Notebook: Nanobody Variants Against a Paenibacillus Serine/Threonine Protein Kinase

The target was a serine/threonine protein kinase from an unclassified Paenibacillus, a member of the enzyme family that transfers phosphate to serine and threonine side chains. The chain used may be only one domain of it.

Target sequence: MSYVKYGIRPEFVERVKLKLKNPAVKDRIKLLVNGITKYDLADRAKVKKLVRNGASILQEKLTDTQEEQLVQFVLSLKIDPNNTFHLIKLWGMFR

The binder was a nanobody, a single antibody domain that grips mainly through three loops, CDR1, CDR2 and CDR3. Its residues are numbered sequentially along the chain shown, not by an antibody scheme.

Starting nanobody: QVQLVESGGGLVQPGRSLRLSCAASGYVFDIFYAAWYRQAPGKQRELVASIGLFSGIKYADSVKGRFTISRDNGKNTVYLQMNSLKPEDTAVYYCNVAGAAYWGQGTQVTVSS

The two are predicted to dock like this:
């Protein structure tokens, strides 16, 4: 579980997964990420906005440390949203 | 919770302009997605314009070149500038921001001679 290396707790990840089962939450996250590119996901300022807005939708209050851990984790993924193998790998990481 | 108040509608003649406002209150965050919808009597609610954090700005074909969506995150407000209004623009206009769970009451726009 690569996210544990960044200090992100499994309990937080499982809580997020449960909240994402709510269709209204899922739809809002889809709106947030709509149009996102690999260049956005490599840009720290844009990833910080992604994390802050994602946490707000999920009603998760993040400390500054938790926010930074999530930012660094997302940057480390180097995901190309248009690459199906990247998306499959990402999904498998959180099974 | 995010609360939405639409305003700026009214009765205007064809060719005139209106500026709609949507004030959002509640969560402390940037407005990352906002959209204006409209619903005319007997018709389905349709997307008019949207602005997204990564997706940019989109317009319905019927309003391109006449309507402009914008946002002011300092005021948590989304705008729809409507120029060259036509009778077919007559509808109740609703805004939606991604943090909002509900629609507001909307603001009526009536374009008639």

The site on the target combined helices with a short loop, Asn34 to Ile36. Leu31, Leu32, Leu50 and Ile57 offered greasy surface, Asn53 and Ser56 were polar, Arg28, Lys46, Lys49 and Arg52 were basic, and Asp40 was acidic. In the starting model, binder Phe32 lay against Leu31, Leu32, Asn53 and Ile57, Phe29 met Ser56, and Tyr33 met Leu31. From CDR2, Leu53 touched Lys49, Phe54 reached the loop and its surroundings, and Ser55 paired with Asn34 backbone to backbone.

All structures and outcomes here were computed, and real binding could differ from what the models foresaw.

1. The first variant carried two replacements, G56N in CDR2 and A98N in CDR3. Against the starting design, the pair was predicted to improve binding by a large margin, and both were carried forward. Gly56 had made no steady contact; Asn56 placed a side-chain hydrogen bond on the backbone of target Asn34 and lay against Gly35. Residue 98 touched Arg28 and Leu31 only lightly before and after. A polar side chain probably suits the exposed loop backbone, but the two replacements were not separated.

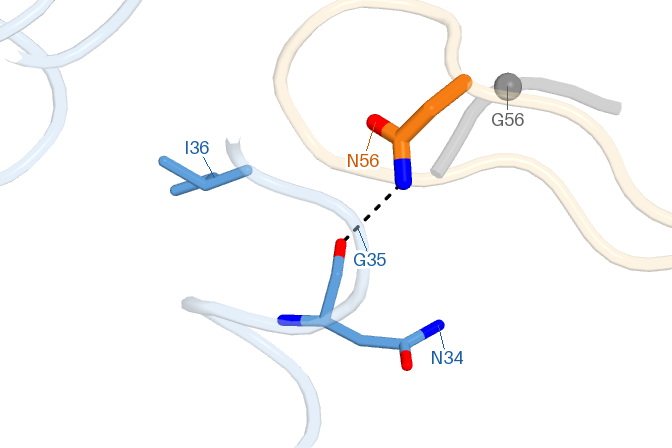
G56N in close-up, with the old side chain gray, the new one orange and target residues Asn34, Gly35 and Ile36 blue. These views use one predicted model apiece and draw its polar contacts as dashes; the text goes by what most predictions agree on, which may be fewer bonds.

2. The next variant made one CDR1 replacement, Y33W. It was expected to enhance affinity over the running best, and Trp33 was kept. Tyr33 had rested on target Leu31, and Trp33 did the same with a larger aromatic surface, which may suit a greasy leucine better. Neighboring Asp30 of the binder also came up against target Asn53.

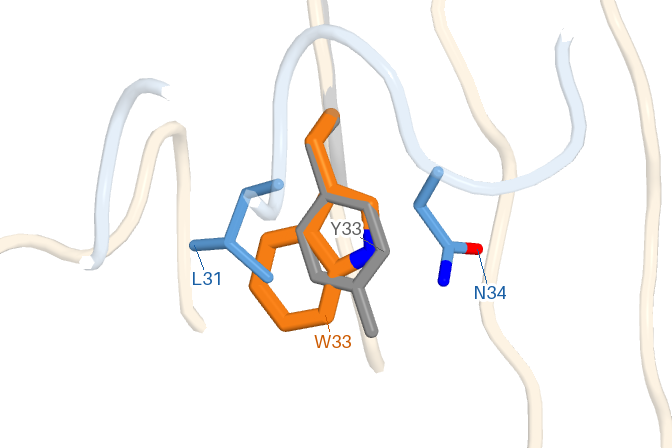
Y33W in close-up, with target residues Leu31 and Asn34.

3. A CDR3 replacement, A100D, followed. It was computed to be unfavorable, and Ala100 stayed. Alanine had only grazed target Arg28, whereas Asp100 formed a salt bridge with it, a sensible pairing of opposite charges. Yet binder Phe29 lost its contacts with Arg52, Asn53 and Ser56. The new charge pair perhaps did not repay that loss.

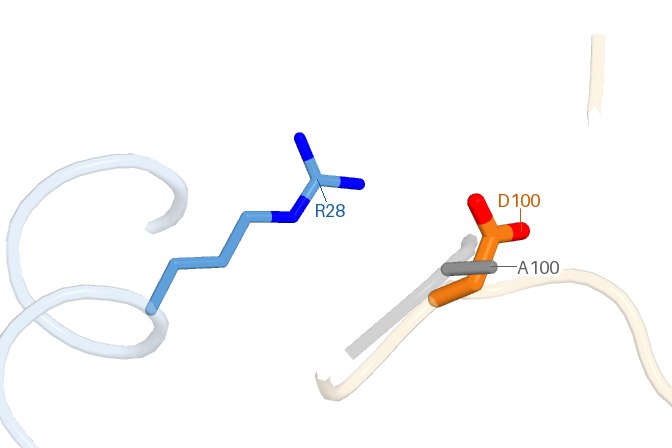
A100D in close-up, with target residue Arg28.

4. In CDR1, the replacement D30Q removed a negative charge. The predicted effect was close to neutral, so Asp30 remained in the running best. Both side chains hydrogen-bonded to target Asn53 and lay against it. Asparagine is uncharged and can bond with either partner, which may be why the charge seemed to matter little.

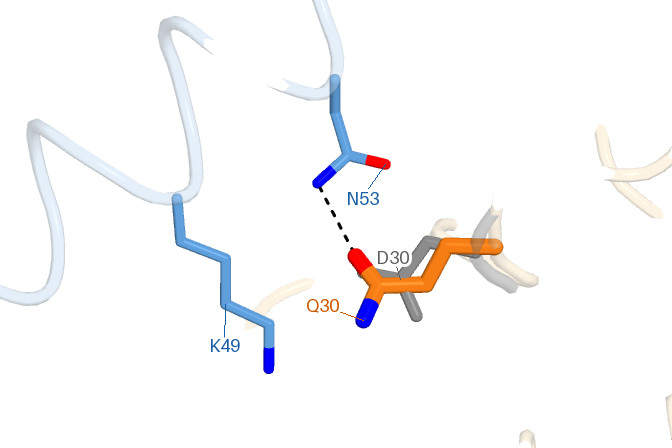
D30Q in close-up, with target residues Lys49 and Asn53.

5. This variant paired L53I in CDR2 with G99N in CDR3. Together they were predicted to impair binding, and neither was kept. Ile53 still met target Lys49 and Leu50 but let go of Leu32, while Asn99 settled more firmly on Leu31 than Gly99 had. Phe54 gained Leu50, but Phe29 lost Arg52 and Asn53. Isoleucine is as greasy as leucine but differently branched, so its fit may have been poorer; the share owed to G99N is unknown.

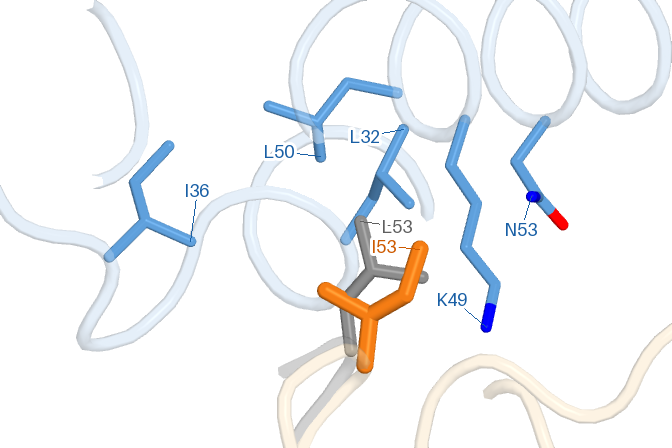
L53I in close-up, with target residues Leu32, Ile36, Lys49, Leu50 and Asn53.

6. L53I was tried again, now beside F32I in CDR1. The combination was expected to reduce affinity, and the running best was unchanged. Phe32 had touched target Leu31, Leu32, Asn53 and Ile57; Ile32 kept only Leu32 and Asn53. Ile53 again lost Leu32, and Phe29 lost all three of its contacts. A smaller side chain without a ring probably covered less of the greasy patch, though this pair alone could not assign the blame.

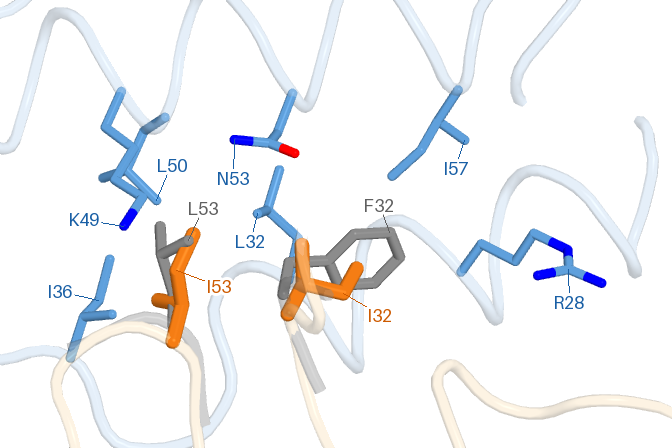
F32I and L53I in close-up, with target residues including Leu32, Lys49, Leu50, Asn53 and Ile57.

7. The single replacement N98G, in CDR3, came next. Its predicted effect was strongly negative, and Asn98 was retained. In the running best, the backbone of residue 98 hydrogen-bonded to target Arg28, and that bond survived in Gly98. What disappeared lay in CDR1: Phe29 left Arg52, and Asp30 lost both its hydrogen bond to Asn53 and its packing there. Glycine is more flexible, which may have unsettled the loop, but the contacts do not fully explain so large a drop.

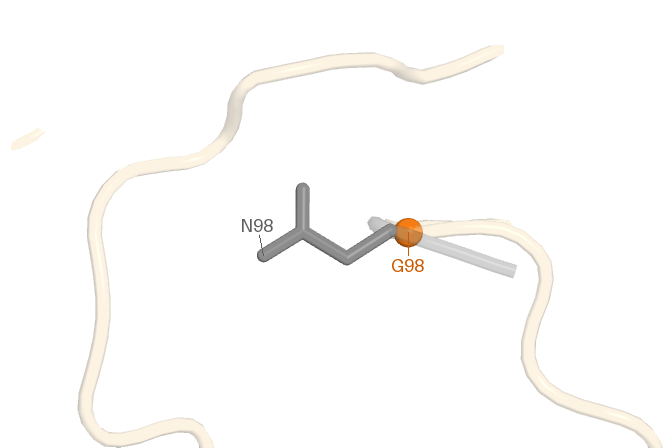
N98G in close-up, where no target residue is close enough to be drawn.

8. Two replacements were then combined, N56G in CDR2 and A101E in CDR3. The variant was computed to be unfavorable, and both original residues stayed. Gly56 gave up the side-chain hydrogen bond to the backbone of Asn34 and the contact with Gly35. Ser55 regained its backbone pairing with Asn34, but Leu53 lost Leu32 and Leu50. Glu101 merely skimmed Ala24 and Arg28. Losing a polar side chain at the loop may have hurt, although A101E could have contributed.

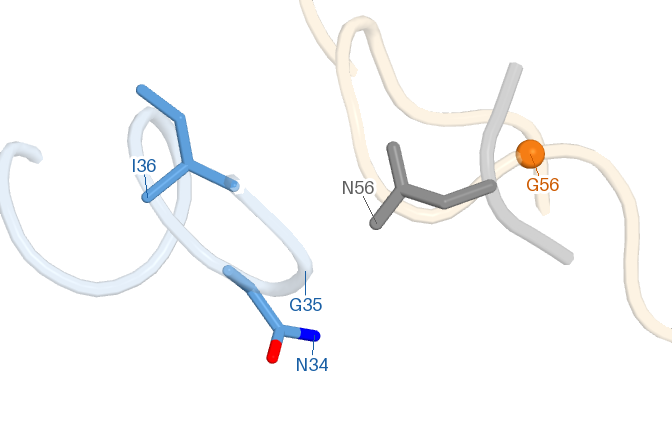
N56G in close-up, with target residues Asn34, Gly35 and Ile36.

9. Two CDR1 aromatics changed together, F29R and F32Y. Binding was predicted to be about as good as before, and the running best was left alone. Arg29 kept only a faint touch on target Ser56, losing Arg52 and Asn53, while Tyr32 held every contact Phe32 had made. The backbone bond from Asn98 to Arg28 was lost too. Keeping an aromatic ring at position 32 may have helped the variant hold level.

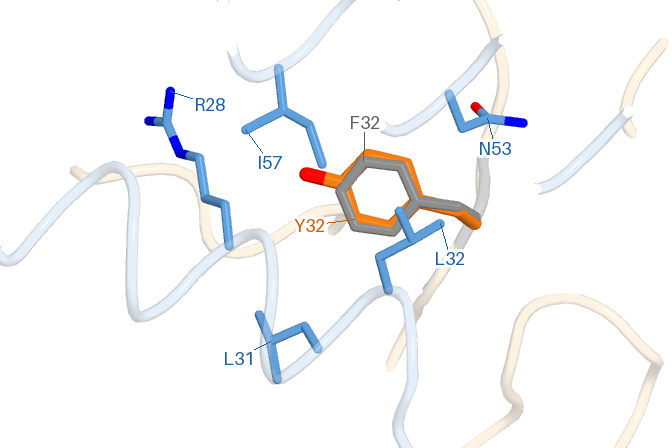
F32Y in close-up, with target residues Arg28, Leu31, Leu32, Asn53 and Ile57.

10. V28D and F32L, both in CDR1, made up this variant. It was predicted to impair binding severely, and neither replacement was adopted. Val28 had no steady contact with the target, whereas Phe32 sat on the Leu31, Leu32, Asn53 and Ile57 patch. The model could not place the variant reliably, so its contacts cannot be compared. Leucine is greasy but lacks the flat ring, a possible weakness here; the acidic Asp28 might also have done harm.

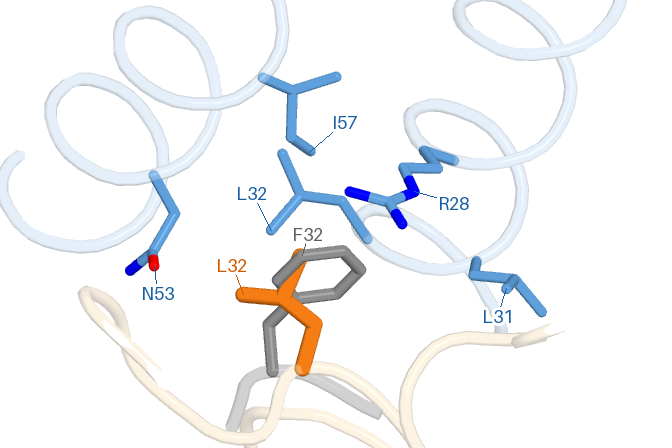
F32L in close-up, with target residues Arg28, Leu31, Leu32, Asn53 and Ile57.

11. F54N in CDR2 was joined by A100R in CDR3. The pair was computed to be highly unfavorable, and Phe54 and Ala100 stayed. Phe54 had lain against target Ile36, Asp40, Lys46 and Lys49, and Ala100 had lightly touched Arg28. No trustworthy placement emerged for the variant. Asparagine is smaller and polar, so it probably cannot replace phenylalanine's broad surface, while Arg100 would put like charge near Arg28. Either could have contributed.

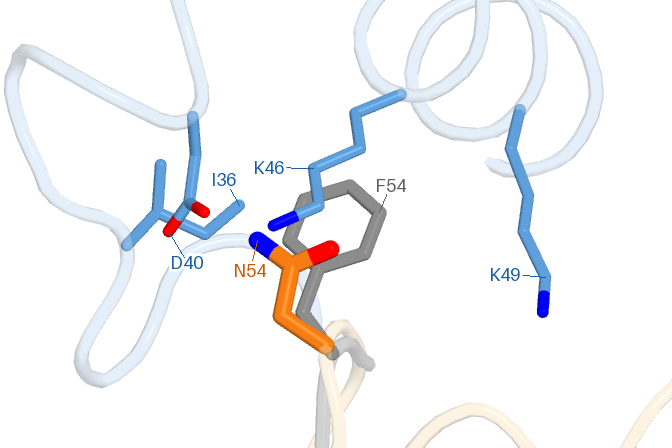
F54N laid onto the earlier design's pose, with target residues Ile36, Asp40, Lys46 and Lys49.

12. F32I was now tested alone. Affinity was expected to fall sharply, and Phe32 held its place. Ile32 again lost target Leu31 and Ile57, while Phe29 left Arg52 and Asn53 and Asp30 lost its hydrogen bond to Asn53. New contacts from Trp33 to Asn34 and from Phe54 to Leu50 did not make up for this. With nothing else changed, the loss can be assigned to the replacement, probably through the missing aromatic surface.

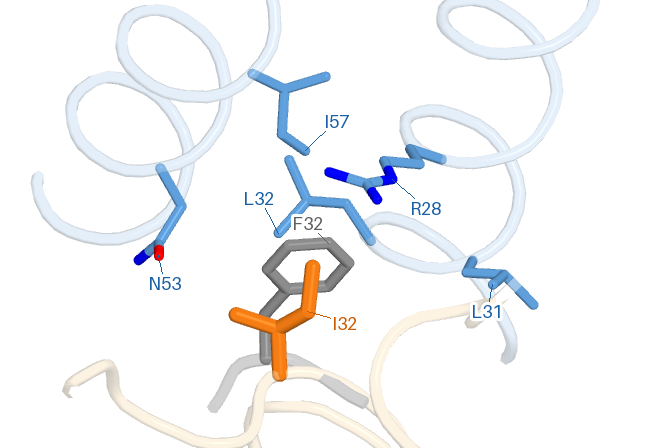
F32I in close-up, with target residues Arg28, Leu31, Leu32, Asn53 and Ile57.

13. This variant combined F29Y in CDR1 with G99D in CDR3. The predicted effect was negative, and the running best stood. Tyr29 kept target Ser56 and gained Ile57 but lost Arg52 and Asn53. Asp99 formed a salt bridge with Arg28, yet the backbone bond from Asn98 to that same arginine vanished, as did both Asp30 contacts with Asn53. The new charge pair may have come at the expense of existing contacts; the two replacements were not separated.

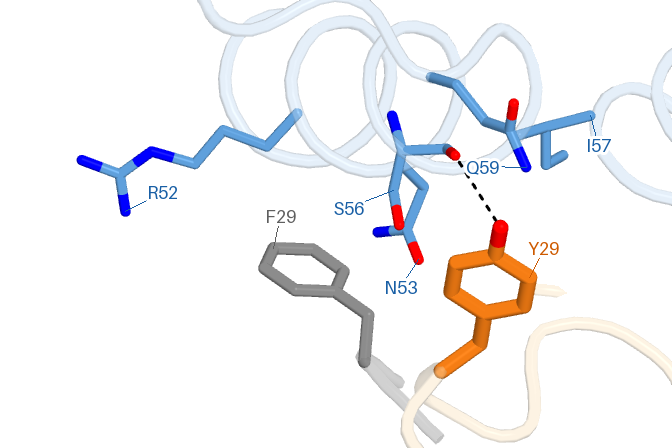
F29Y in close-up, with target residues Arg52, Asn53, Ser56, Ile57 and Gln59.

14. F29L in CDR1 was paired with N98R in CDR3. Together they were predicted to weaken binding greatly, and neither went forward. Leu29 only brushed target Ser56. Arg98 lost the backbone hydrogen bond to Arg28 and touched it lightly, and Asp30 again came away from Asn53. Placing a positive side chain near Arg28 was probably unhelpful, but F29L may share the blame.

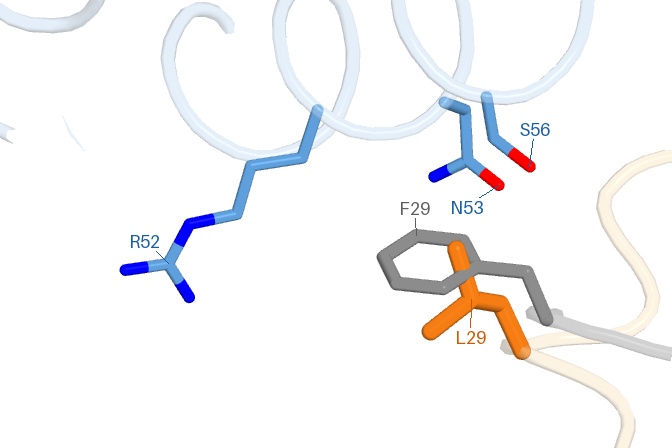
F29L in close-up, with target residues Arg52, Asn53 and Ser56.

15. Two prolines went in together, F32P in CDR1 and F54P in CDR2. The outcome was computed to be strongly unfavorable, and both phenylalanines remained. They had covered separate patches, Phe32 around Leu31 and Ile57 and Phe54 around Ile36 and Lys49. The variant had no dependable modelled position. Proline is small, rigid and not aromatic, so it probably served neither patch, though the damage cannot be divided between them.

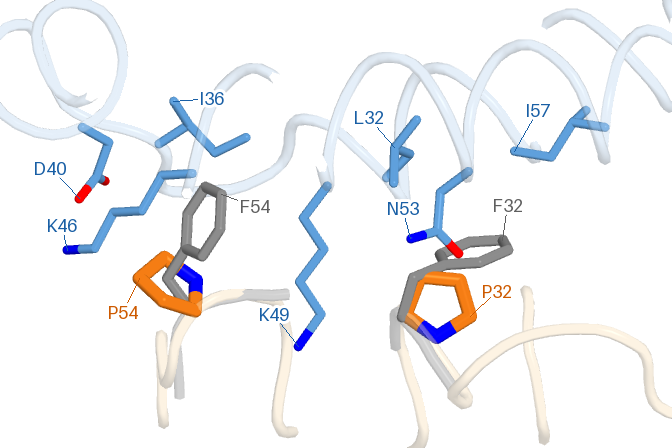
F32P and F54P laid onto the earlier design's pose, with target residues including Leu32, Ile36, Asp40, Lys49 and Ile57.

16. At the edge of CDR2, the replacement was K58N. Little change in affinity was expected, and Lys58 stayed. Lysine had only a glancing contact with target Asn34, and Asn58 had none that lasted. Since so little was at stake there, a neutral result is unsurprising.

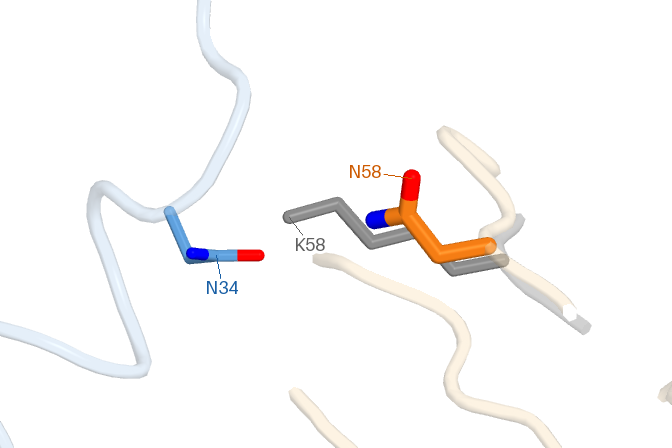
K58N in close-up, with target residue Asn34.

17. F32Y returned, this time alone. It was predicted to bind about as well as the running best, which kept Phe32. Tyr32 preserved contacts with Leu31, Leu32, Asn53 and Ile57, although the backbone bond from Asn98 to Arg28 was lost. The retained ring probably explains the tolerance, and the added hydroxyl brought no clear benefit.

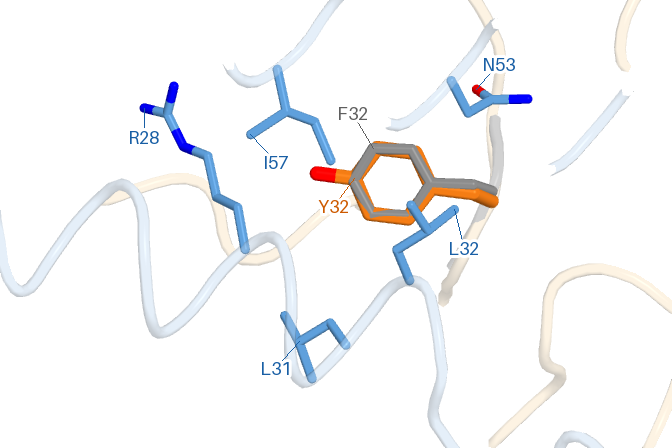
F32Y alone in close-up, with target residues Arg28, Leu31, Leu32, Asn53 and Ile57.

18. In CDR2, N56S put a shorter polar side chain at the loop. The predicted effect was roughly nil, and Asn56 was kept. Ser56 of the binder still lay against target Gly35 but lost the hydrogen bond to the backbone of Asn34. That bond therefore seems helpful at most, not essential.

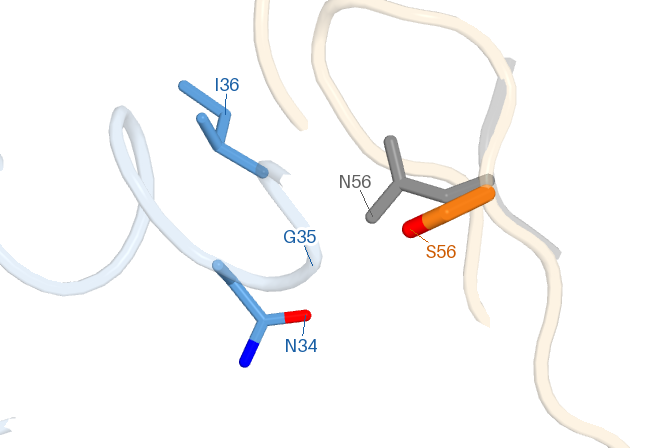
N56S in close-up, with target residues Asn34, Gly35 and Ile36.

19. The replacement G99S added a small polar side chain in CDR3. It was computed to be neither clearly favorable nor unfavorable, and Gly99 remained. Both residues touched target Arg28 and Leu31 only lightly, and the backbone bond from Asn98 to Arg28 was lost. Serine is small enough that it probably caused little disturbance.

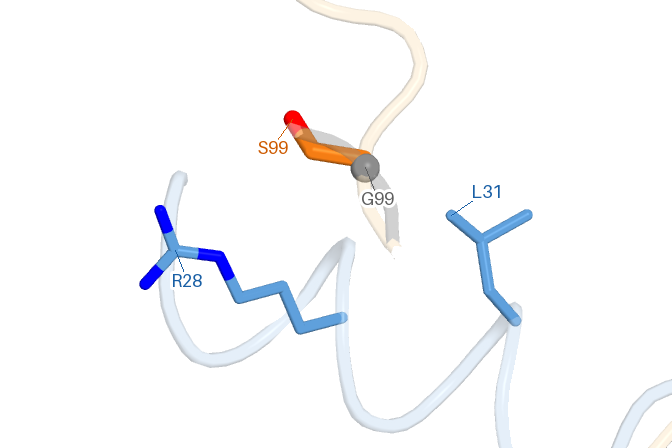
G99S in close-up, with target residues Arg28 and Leu31.

The overall best was the running best set by the second variant: the starting nanobody with G56N, A98N and Y33W. It was predicted to bind far better than the start, with moderate confidence in its modelled interface.

Final nanobody: QVQLVESGGGLVQPGRSLRLSCAASGYVFDIFWAAWYRQAPGKQRELVASIGLFSNIKYADSVKGRFTISRDNGKNTVYLQMNSLKPEDTAVYYCNVNGAAYWGQGTQVTVSS

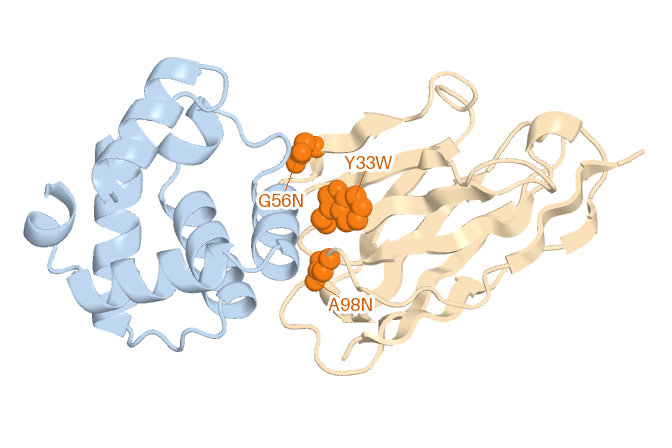
The whole final complex, with the target pale blue, the binder pale orange and the side chains that differ from the start as orange spheres.

What this target wants from a binder, as far as the predictions favor it, is aromatic surface over its greasy helices and modest polar groups around them. Position 32 gave the clearest lesson: phenylalanine or tyrosine served, isoleucine alone was much worse, and leucine and proline failed in company. At position 33, tryptophan was favored over tyrosine against Leu31. Phenylalanine at 54 appears valuable over Ile36, Asp40, Lys46 and Lys49, but its replacements were never tested singly. Leucine at 53 is the safer choice on similar grounds.

Near the Asn34 to Ile36 loop, position 56 favors a small polar side chain, asparagine or serine; glycine looked poorer, though only in combination. Position 30 accepts aspartate or glutamine beside Asn53. Position 98 favors asparagine over glycine, for reasons the contacts leave partly open. Position 29 is less settled: arginine was tolerated alongside F32Y, while tyrosine and leucine appeared only in poorer pairs.

The predictions advise against trading aromatic rings at 32 for smaller side chains, and against assuming that a new salt bridge to Arg28 will pay. Aspartate at 100 made one and still lost ground; aspartate at 99 did so in a pair. Serine at 99 and asparagine at 58 changed little, so those positions offer freedom more than gain.